The target is 50S ribosomal protein L7/L12 from Pseudomonas, possibly a single domain of it.

Target sequence: MEHPSMSTDEQEAAAYEETEFVVVLLDAGVKKTDVIKAIRESTGLGLKEAKAIVDAAPAQILTVNSMGAAVAKQNAETIKKILEEAGAKVEIR

Starting nanobody, numbered sequentially along the chain: QVQLVESGGGLVQVGGSLRLSCVVSGSISGSSVIGWYRQAPGKRREMVADIISRDIPLYAGSVKGRFTISRDNAKKTSYLQMNNVKPEDTGVYYCRLRSGGEYWGQGTQVTVSS

Predicted starting complex, target first:
């Protein structure tokens, strides 16, 4: 039995776009301690890991489990807003 | 040592409701994110919902408006209220905690039947 459907490439692209977004810390700004705290609150990362991200900026922020960093767009936007309130420059990719 | 135990899975009819619980035991220091992930046979485990430390919930698009995540810090328990369930919600639901380390429960089966 065959189902009429989009091509495999289109199905994979649609699924990929749903969870493709990554939050990138471009610059922690002057309030690095506040940005570290905001990263830990948003991700559950430990202090060493969150500080490493801040020190390595530009750097990806791991917002999901160890299987990947990509998140849905609305969730990425929420995390971006939290980090910007702490003084960071943030981009969603 | 941190352990997560899920409960509340089972059989539920399409359009019905089910509430999952995840009890965290052990000591956790610092900020934490607790949430729910699910896996259907032959598919990747996917995020369903998380609560970050500010009690801000994050949802997968496929469940937003139908599922509600909450937590009771006194009981060290996270809840997933599943409303208006659909066949595609069938899978094993895992509780996940990230607090420096990352911890997973063993999962609870949810089966949506017509």

All structures and effects on binding here are computed, so they are plausible estimates and not measurements.

## Step 1: V33L, Y59D, G100N

Together, V33L, Y59D and G100N are predicted to diminish binding greatly. In the starting binder, Val33 (CDR1) rests on target Thr43 and Gly44, while the backbones of Tyr59 (CDR2) and Gly100 (CDR3) hydrogen-bond to target Asn75 and Gly44, respectively. The variant has no reliable placement, and the three effects cannot be separated. The start remains the incumbent.

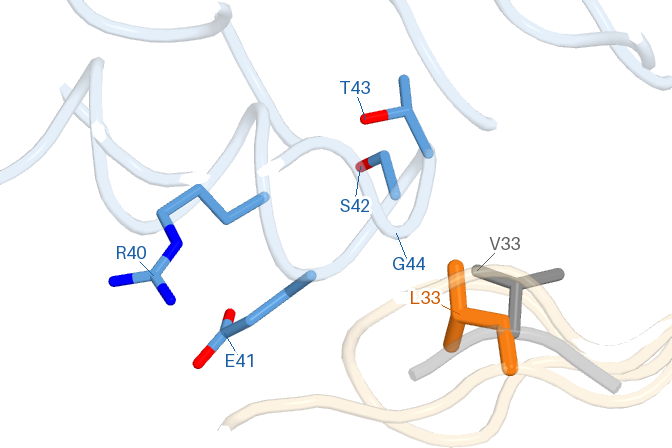
V33L laid onto the earlier pose near target Thr43 and Gly44, with the old side chain gray, the new one orange and target residues blue. These views use one predicted model apiece and draw its polar contacts as dashes; the text counts only contacts that most of the models share.

## Step 2: S31T, S53A, I56T

S31T, S53A and I56T leave predicted binding about level. Binder Thr31 adds target Glu41 to the existing Arg40 contact, and Ala53 keeps the backbone hydrogen bond to Glu41 while reaching Ile82. Binder Ile56 lies against Ile82, whereas the smaller Thr56 only grazes it and Thr78. Small gains and losses may cancel, and nothing is adopted.

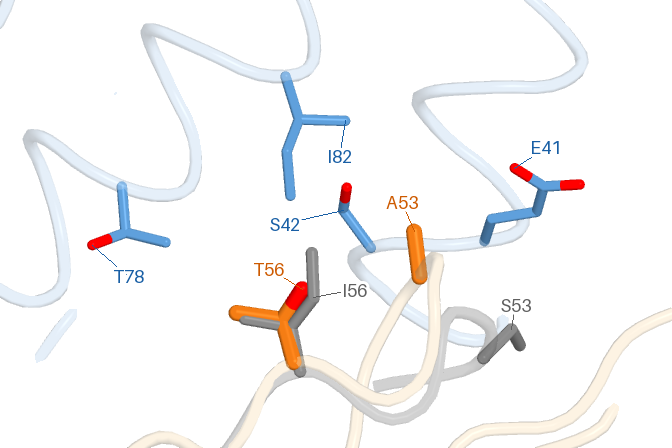
S53A and I56T with target Glu41, Ser42, Thr78 and Ile82.

## Step 3: V33S

V33S alone is far inferior by the score. The binder's valine covers target Thr43 and Gly44, where a helix gives way to a loop, and with serine no dependable complex emerges. A small hydroxyl side chain probably cannot replace that nonpolar cover.

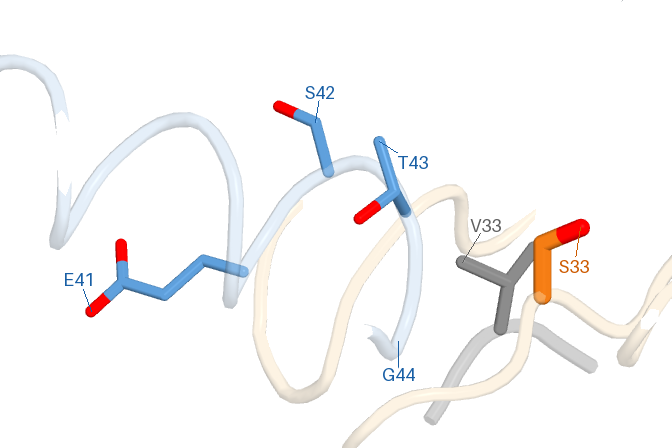
V33S beside target Glu41, Ser42, Thr43 and Gly44.

## Step 4: L58F

Predicted binding falls sharply with L58F. In the incumbent, CDR2 Leu58 sits against Asn75, Thr78 and Ile79 on one face of a target helix. The variant's position is uncertain, but a rigid aromatic ring may be too bulky for this spot.

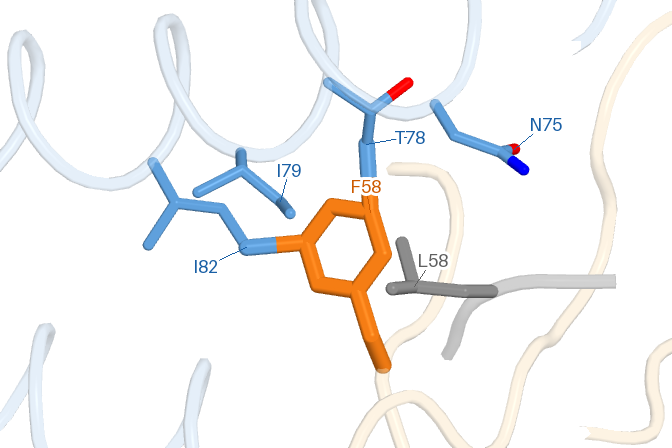
L58F with target Asn75, Thr78, Ile79 and Ile82.

## Step 5: S32V, I56T

The pair S32V and I56T is much inferior to the incumbent by the score. Beforehand, binder Ser32 has no stable target contact and Ile56 touches target Ile82; afterward, the binder cannot be placed with confidence. Since I56T is tolerated in step 2, suspicion falls on the branched valine disturbing CDR1, though it is not tested alone.

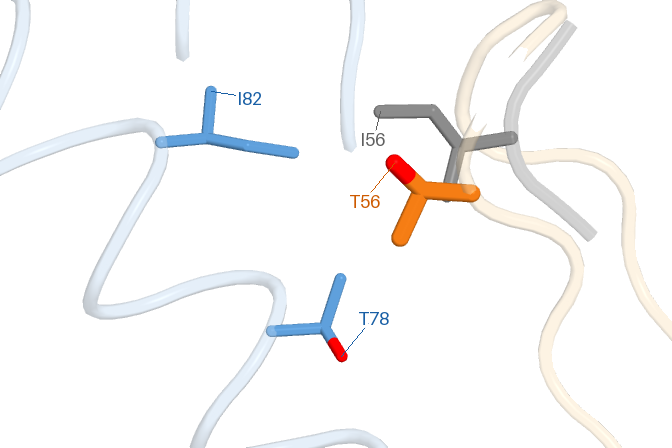
I56T laid onto the earlier pose, near target Thr78 and Ile82.

## Step 6: Y59S

Y59S is predicted to diminish binding severely. Binder Tyr59 bonds to target Asn75 through its backbone, which serine could also do in principle, yet the variant finds no convincing pose. The ring may help hold this stretch of the nanobody in shape.

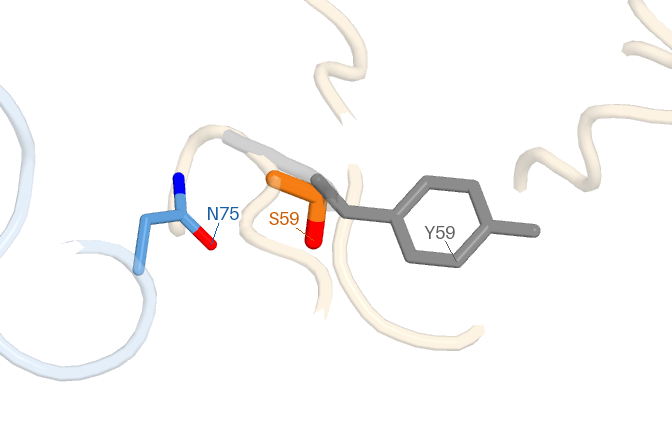
Y59S laid onto the earlier pose, next to target Asn75.

## Step 7: R54N, R98L

By the score, R54N with R98L is far inferior. In the incumbent, Arg54 (CDR2) forms a salt bridge with target Glu85, and Arg98 (CDR3) leans on target Gly44. The variant's contacts are too uncertain to read. Losing two positive charges near an acidic patch is a plausible cause, but neither substitution is isolated.

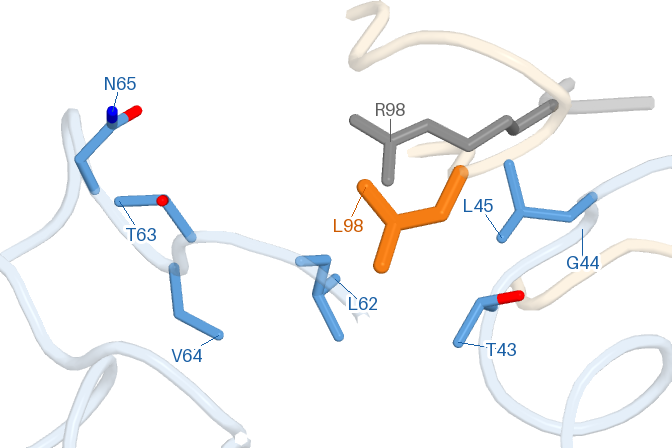
R98L with target residues including Thr43, Gly44, Leu45 and Asn65.

## Step 8: S31T, I52L, D55G

Combining S31T, I52L and D55G is predicted to boost binding. Where binder Ser31 simply rests on target Arg40, Thr31 hydrogen-bonds to its backbone and touches Glu41. In CDR2, Leu52 keeps isoleucine's contact with target Ser42, and position 55 has no lasting contact either way. Binder Arg54 also gains contact with Glu41, perhaps because Gly55 eases the CDR2 turn. The credit cannot be divided, and all three enter the new incumbent.

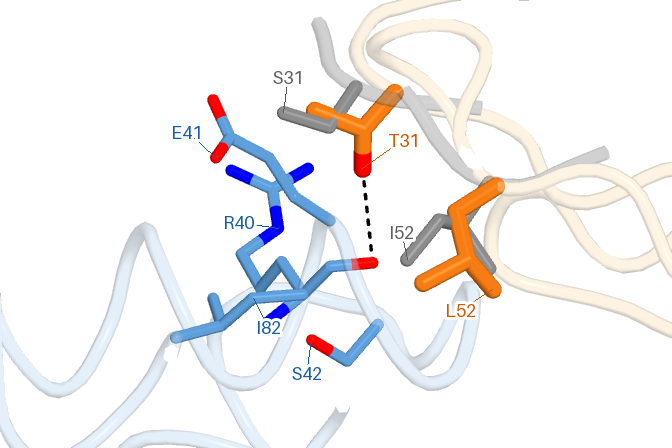
I52L and S31T with target Arg40, Glu41, Ser42 and Ile82.

## Step 9: S32A

S32A is superior by the score and is carried forward. Neither serine nor alanine at this CDR1 position steadily touches the target, and binder Ser53 actually loses its backbone hydrogen bond and packing with target Glu41. The contacts do not explain the gain; an effect on loop shape is possible.

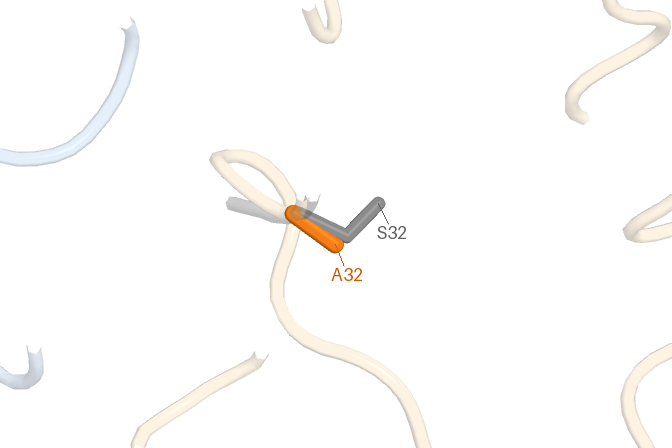
S32A, with no target residue near enough to draw.

## Step 10: T31S, R98L

T31S and R98L together are predicted to diminish binding. Binder residue 31 touches target Arg40 and Glu41 as either threonine or serine. Leu98 meets target Thr43 in place of arginine's contact with Gly44, and framework Lys64 loses its packing against target Val71. Either substitution could be responsible, and the incumbent stands.

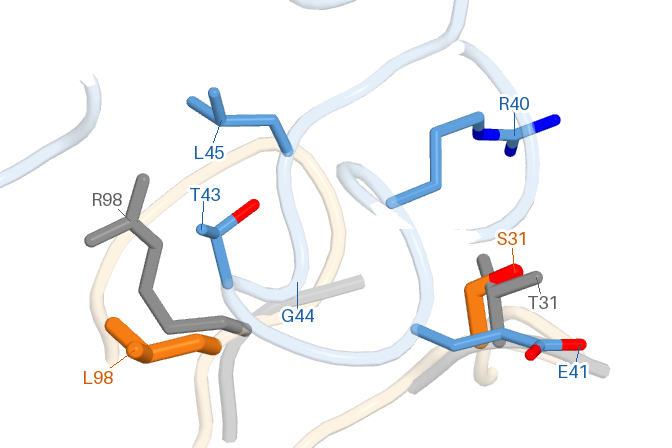
T31S and R98L with target Arg40, Glu41, Thr43 and Gly44.

## Step 11: S99Q, G100P

With S99Q and G100P, the design is inferior by the score. Binder residue 99 only brushes target Gly44 in both versions. Pro100 touches target Gly46 but gives up the backbone-to-backbone hydrogen bond between Gly100 and Gly44. Proline lacks an amide hydrogen and restricts the backbone, which makes it the likelier cause.

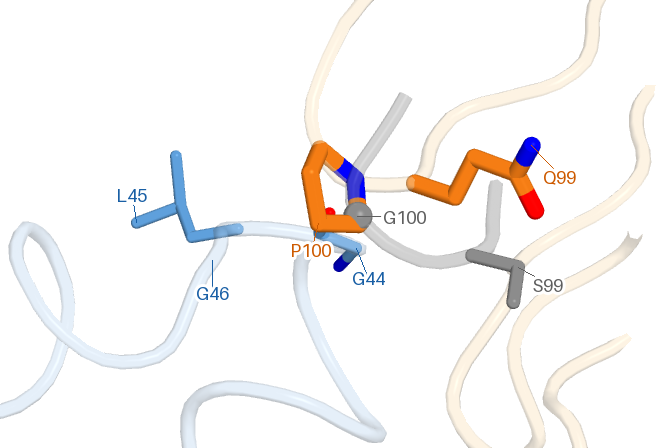
G100P and S99Q beside target Gly44, Leu45 and Gly46.

## Step 12: T31P, I56T

T31P plus I56T is predicted to boost binding, and both join the incumbent. Binder Pro31 still lies against target Arg40 and Glu41, and Thr56 against Ile82. Binder Ser53 regains its backbone hydrogen bond and packing with Glu41, although Arg54 now approaches the like charge of target Lys37. Proline may stiffen CDR1 in a useful shape, but its share of the gain is unknown.

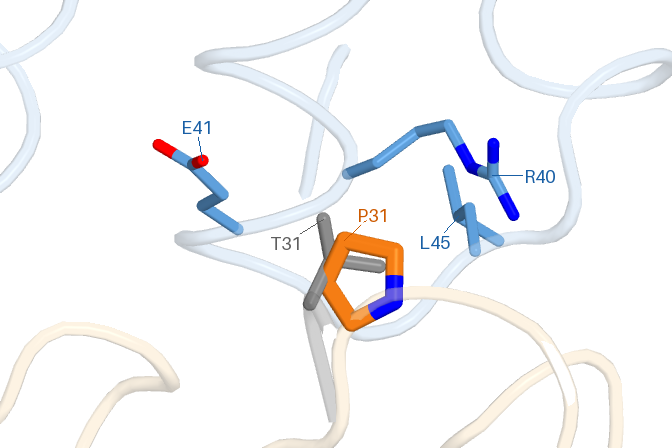
T31P with target Arg40, Glu41 and Leu45.

## Step 13: G30D, Y59L, G100F

The set G30D, Y59L and G100F is far inferior by the score. Binder Asp30 turns a glancing contact with target Arg40 into a hydrogen bond from its own backbone. Phe100 keeps the bond to target Gly44 and adds contact with Gly46, while binder Ser53 gains a bond to the Glu41 backbone. Leu59, however, loses the bond to target Asn75 and only skims it and Val71. That loss may outweigh the gains, in line with step 6, though replacing two glycines could also cost.

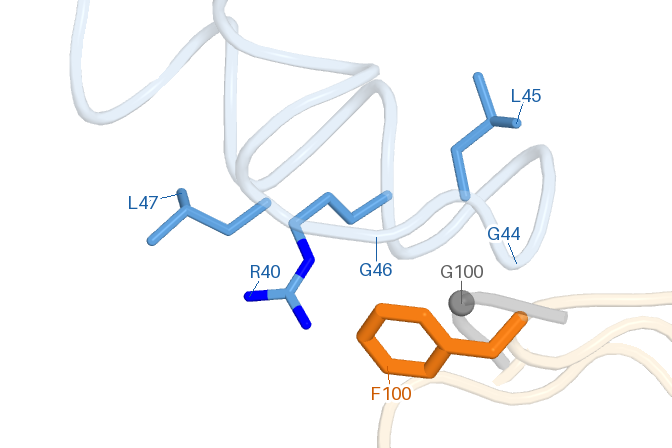
G100F with target Arg40 and Gly44 through Leu47.

## Step 14: L58G

L58G is predicted to diminish binding drastically. Glycine removes the binder side chain that covers target Asn75, Thr78 and Ile79, and no trustworthy pose remains. Taken with L58F, this suggests that the helix face needs a nonpolar group of about leucine's size.

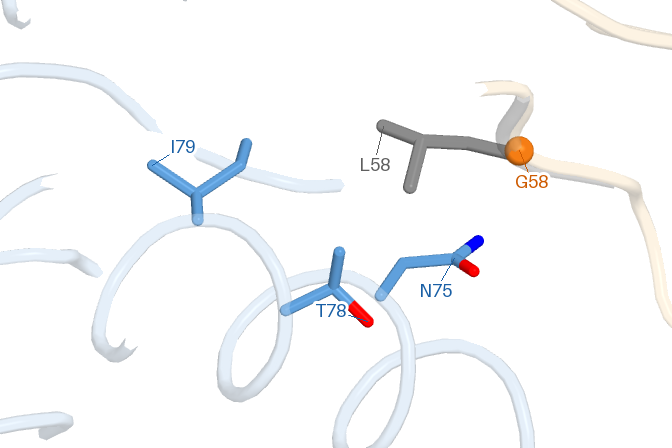
L58G laid onto the earlier pose, facing target Asn75, Thr78 and Ile79.

## Step 15: V33I

V33I comes out inferior by the score. Binder Val33 touches target Thr43, while isoleucine reaches Ser42 as well, and binder Ser53 gains a hydrogen bond to the target's Glu41 backbone. These added contacts do not account for the decline; the extra carbon may crowd a snug site.

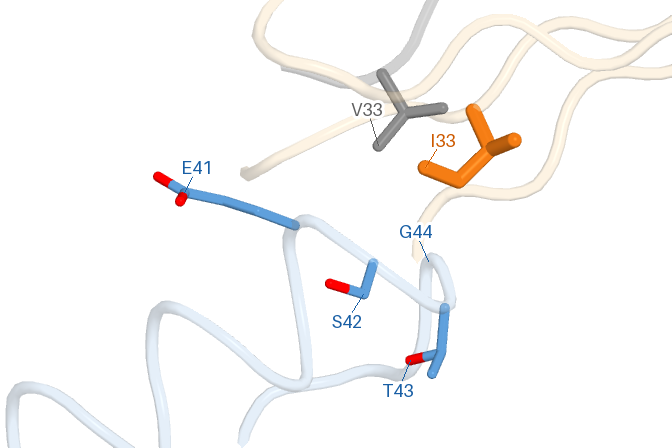
V33I against target Glu41, Ser42, Thr43 and Gly44.

## Step 16: P31D

The substitution P31D is predicted to diminish binding. The binder's proline contacts both Arg40 and Glu41 of the target. Aspartate keeps the Arg40 contact but brings its negative charge close to Glu41. Repulsion, perhaps with lost loop rigidity, is a reasonable explanation.

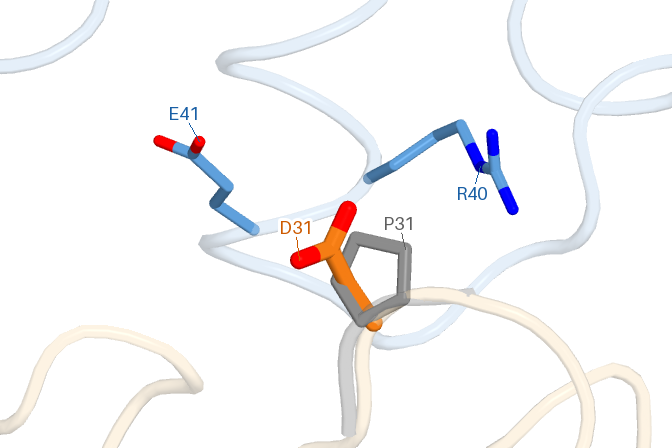
P31D next to target Arg40 and Glu41.

## Step 17: R98K, S99G, G100R

Changing CDR3 by R98K, S99G and G100R gives a design much inferior by the score. Binder positions 98 and 99 make only marginal contact before and after. Arg100 loses the backbone hydrogen bond to target Gly44, while binder Ser53 gains a bond to the backbone of target Glu41. As in step 11, the lost Gly44 bond is a likely contributor.

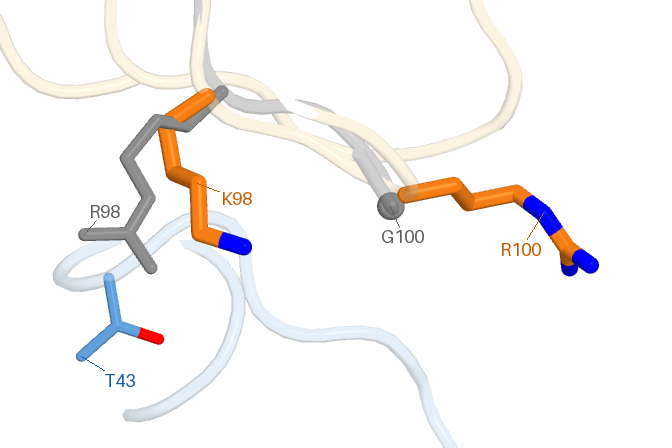
G100R and R98K near target Thr43, with the old binder laid onto the new pose.

## Step 18: S53I, Y59N, S99Q

S53I, Y59N and S99Q are predicted to diminish binding by a wide margin. In the incumbent, Ser53 and Tyr59 make backbone hydrogen bonds to target Glu41 and Asn75, and Ser99 grazes Gly44. The variant has no settled placement. Losing Tyr59 may be enough, given step 6, although a bulky Ile53 could add to the cost.

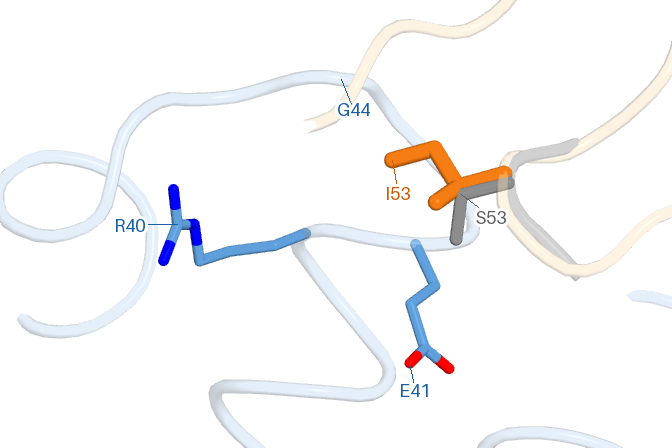
S53I with target Arg40, Glu41 and Gly44.

## The final design

The best design is the incumbent from step 12, far superior to the start by the score and with a confidently predicted interface. Relative to the start, it carries S31P, S32A, I52L, D55G and I56T.

Final sequence: QVQLVESGGGLVQVGGSLRLSCVVSGSISGPAVIGWYRQAPGKRREMVADILSRGTPLYAGSVKGRFTISRDNAKKTSYLQMNNVKPEDTGVYYCRLRSGGEYWGQGTQVTVSS

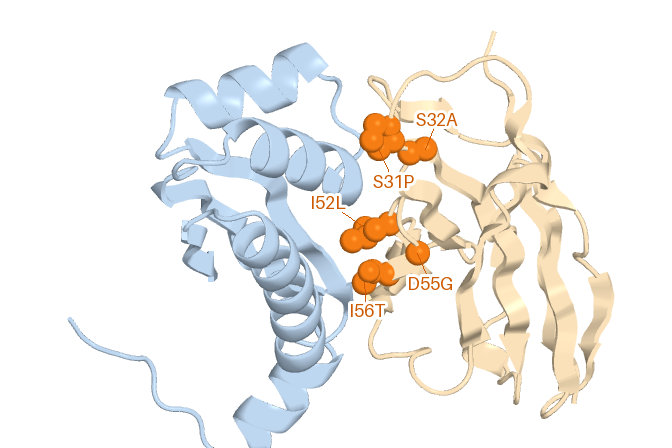
The whole final complex, with the target pale blue, the binder pale orange and side chains that differ from the start as orange spheres.

## What the target wants

The predictions favor a binder that covers two target patches: Arg40 through Gly44, and the helix face from Gln74 to Ile82.

On the first patch, they favor binder Pro31 against Arg40 and Glu41, Val33 on Thr43, and Leu52 on Ser42. Position 33 appears to need a compact nonpolar side chain, since both serine and isoleucine do worse. Alanine is preferred at 32 despite making no steady contact. Binder Ser53 and Gly100 pair with the backbones of target Glu41 and Gly44, and binder Arg54 forms a salt bridge with Glu41.

On the second patch, they favor binder Leu58 across Asn75, Thr78 and Ile79, with Tyr59 bonding to Asn75 through its backbone. Binder position 56 can meet Ile82 with either threonine or isoleucine. The framework adds a hydrogen bond from Lys64 to target Gln74 and, beyond this patch, a salt bridge from Arg44 to target Glu18.

The predictions argue against resizing binder Val33 or Leu58, replacing Tyr59, placing a negative charge at 31, or altering CDR3 in ways that break its bond to target Gly44. Extra contacts alone are a poor guide, as several inferior variants gain them.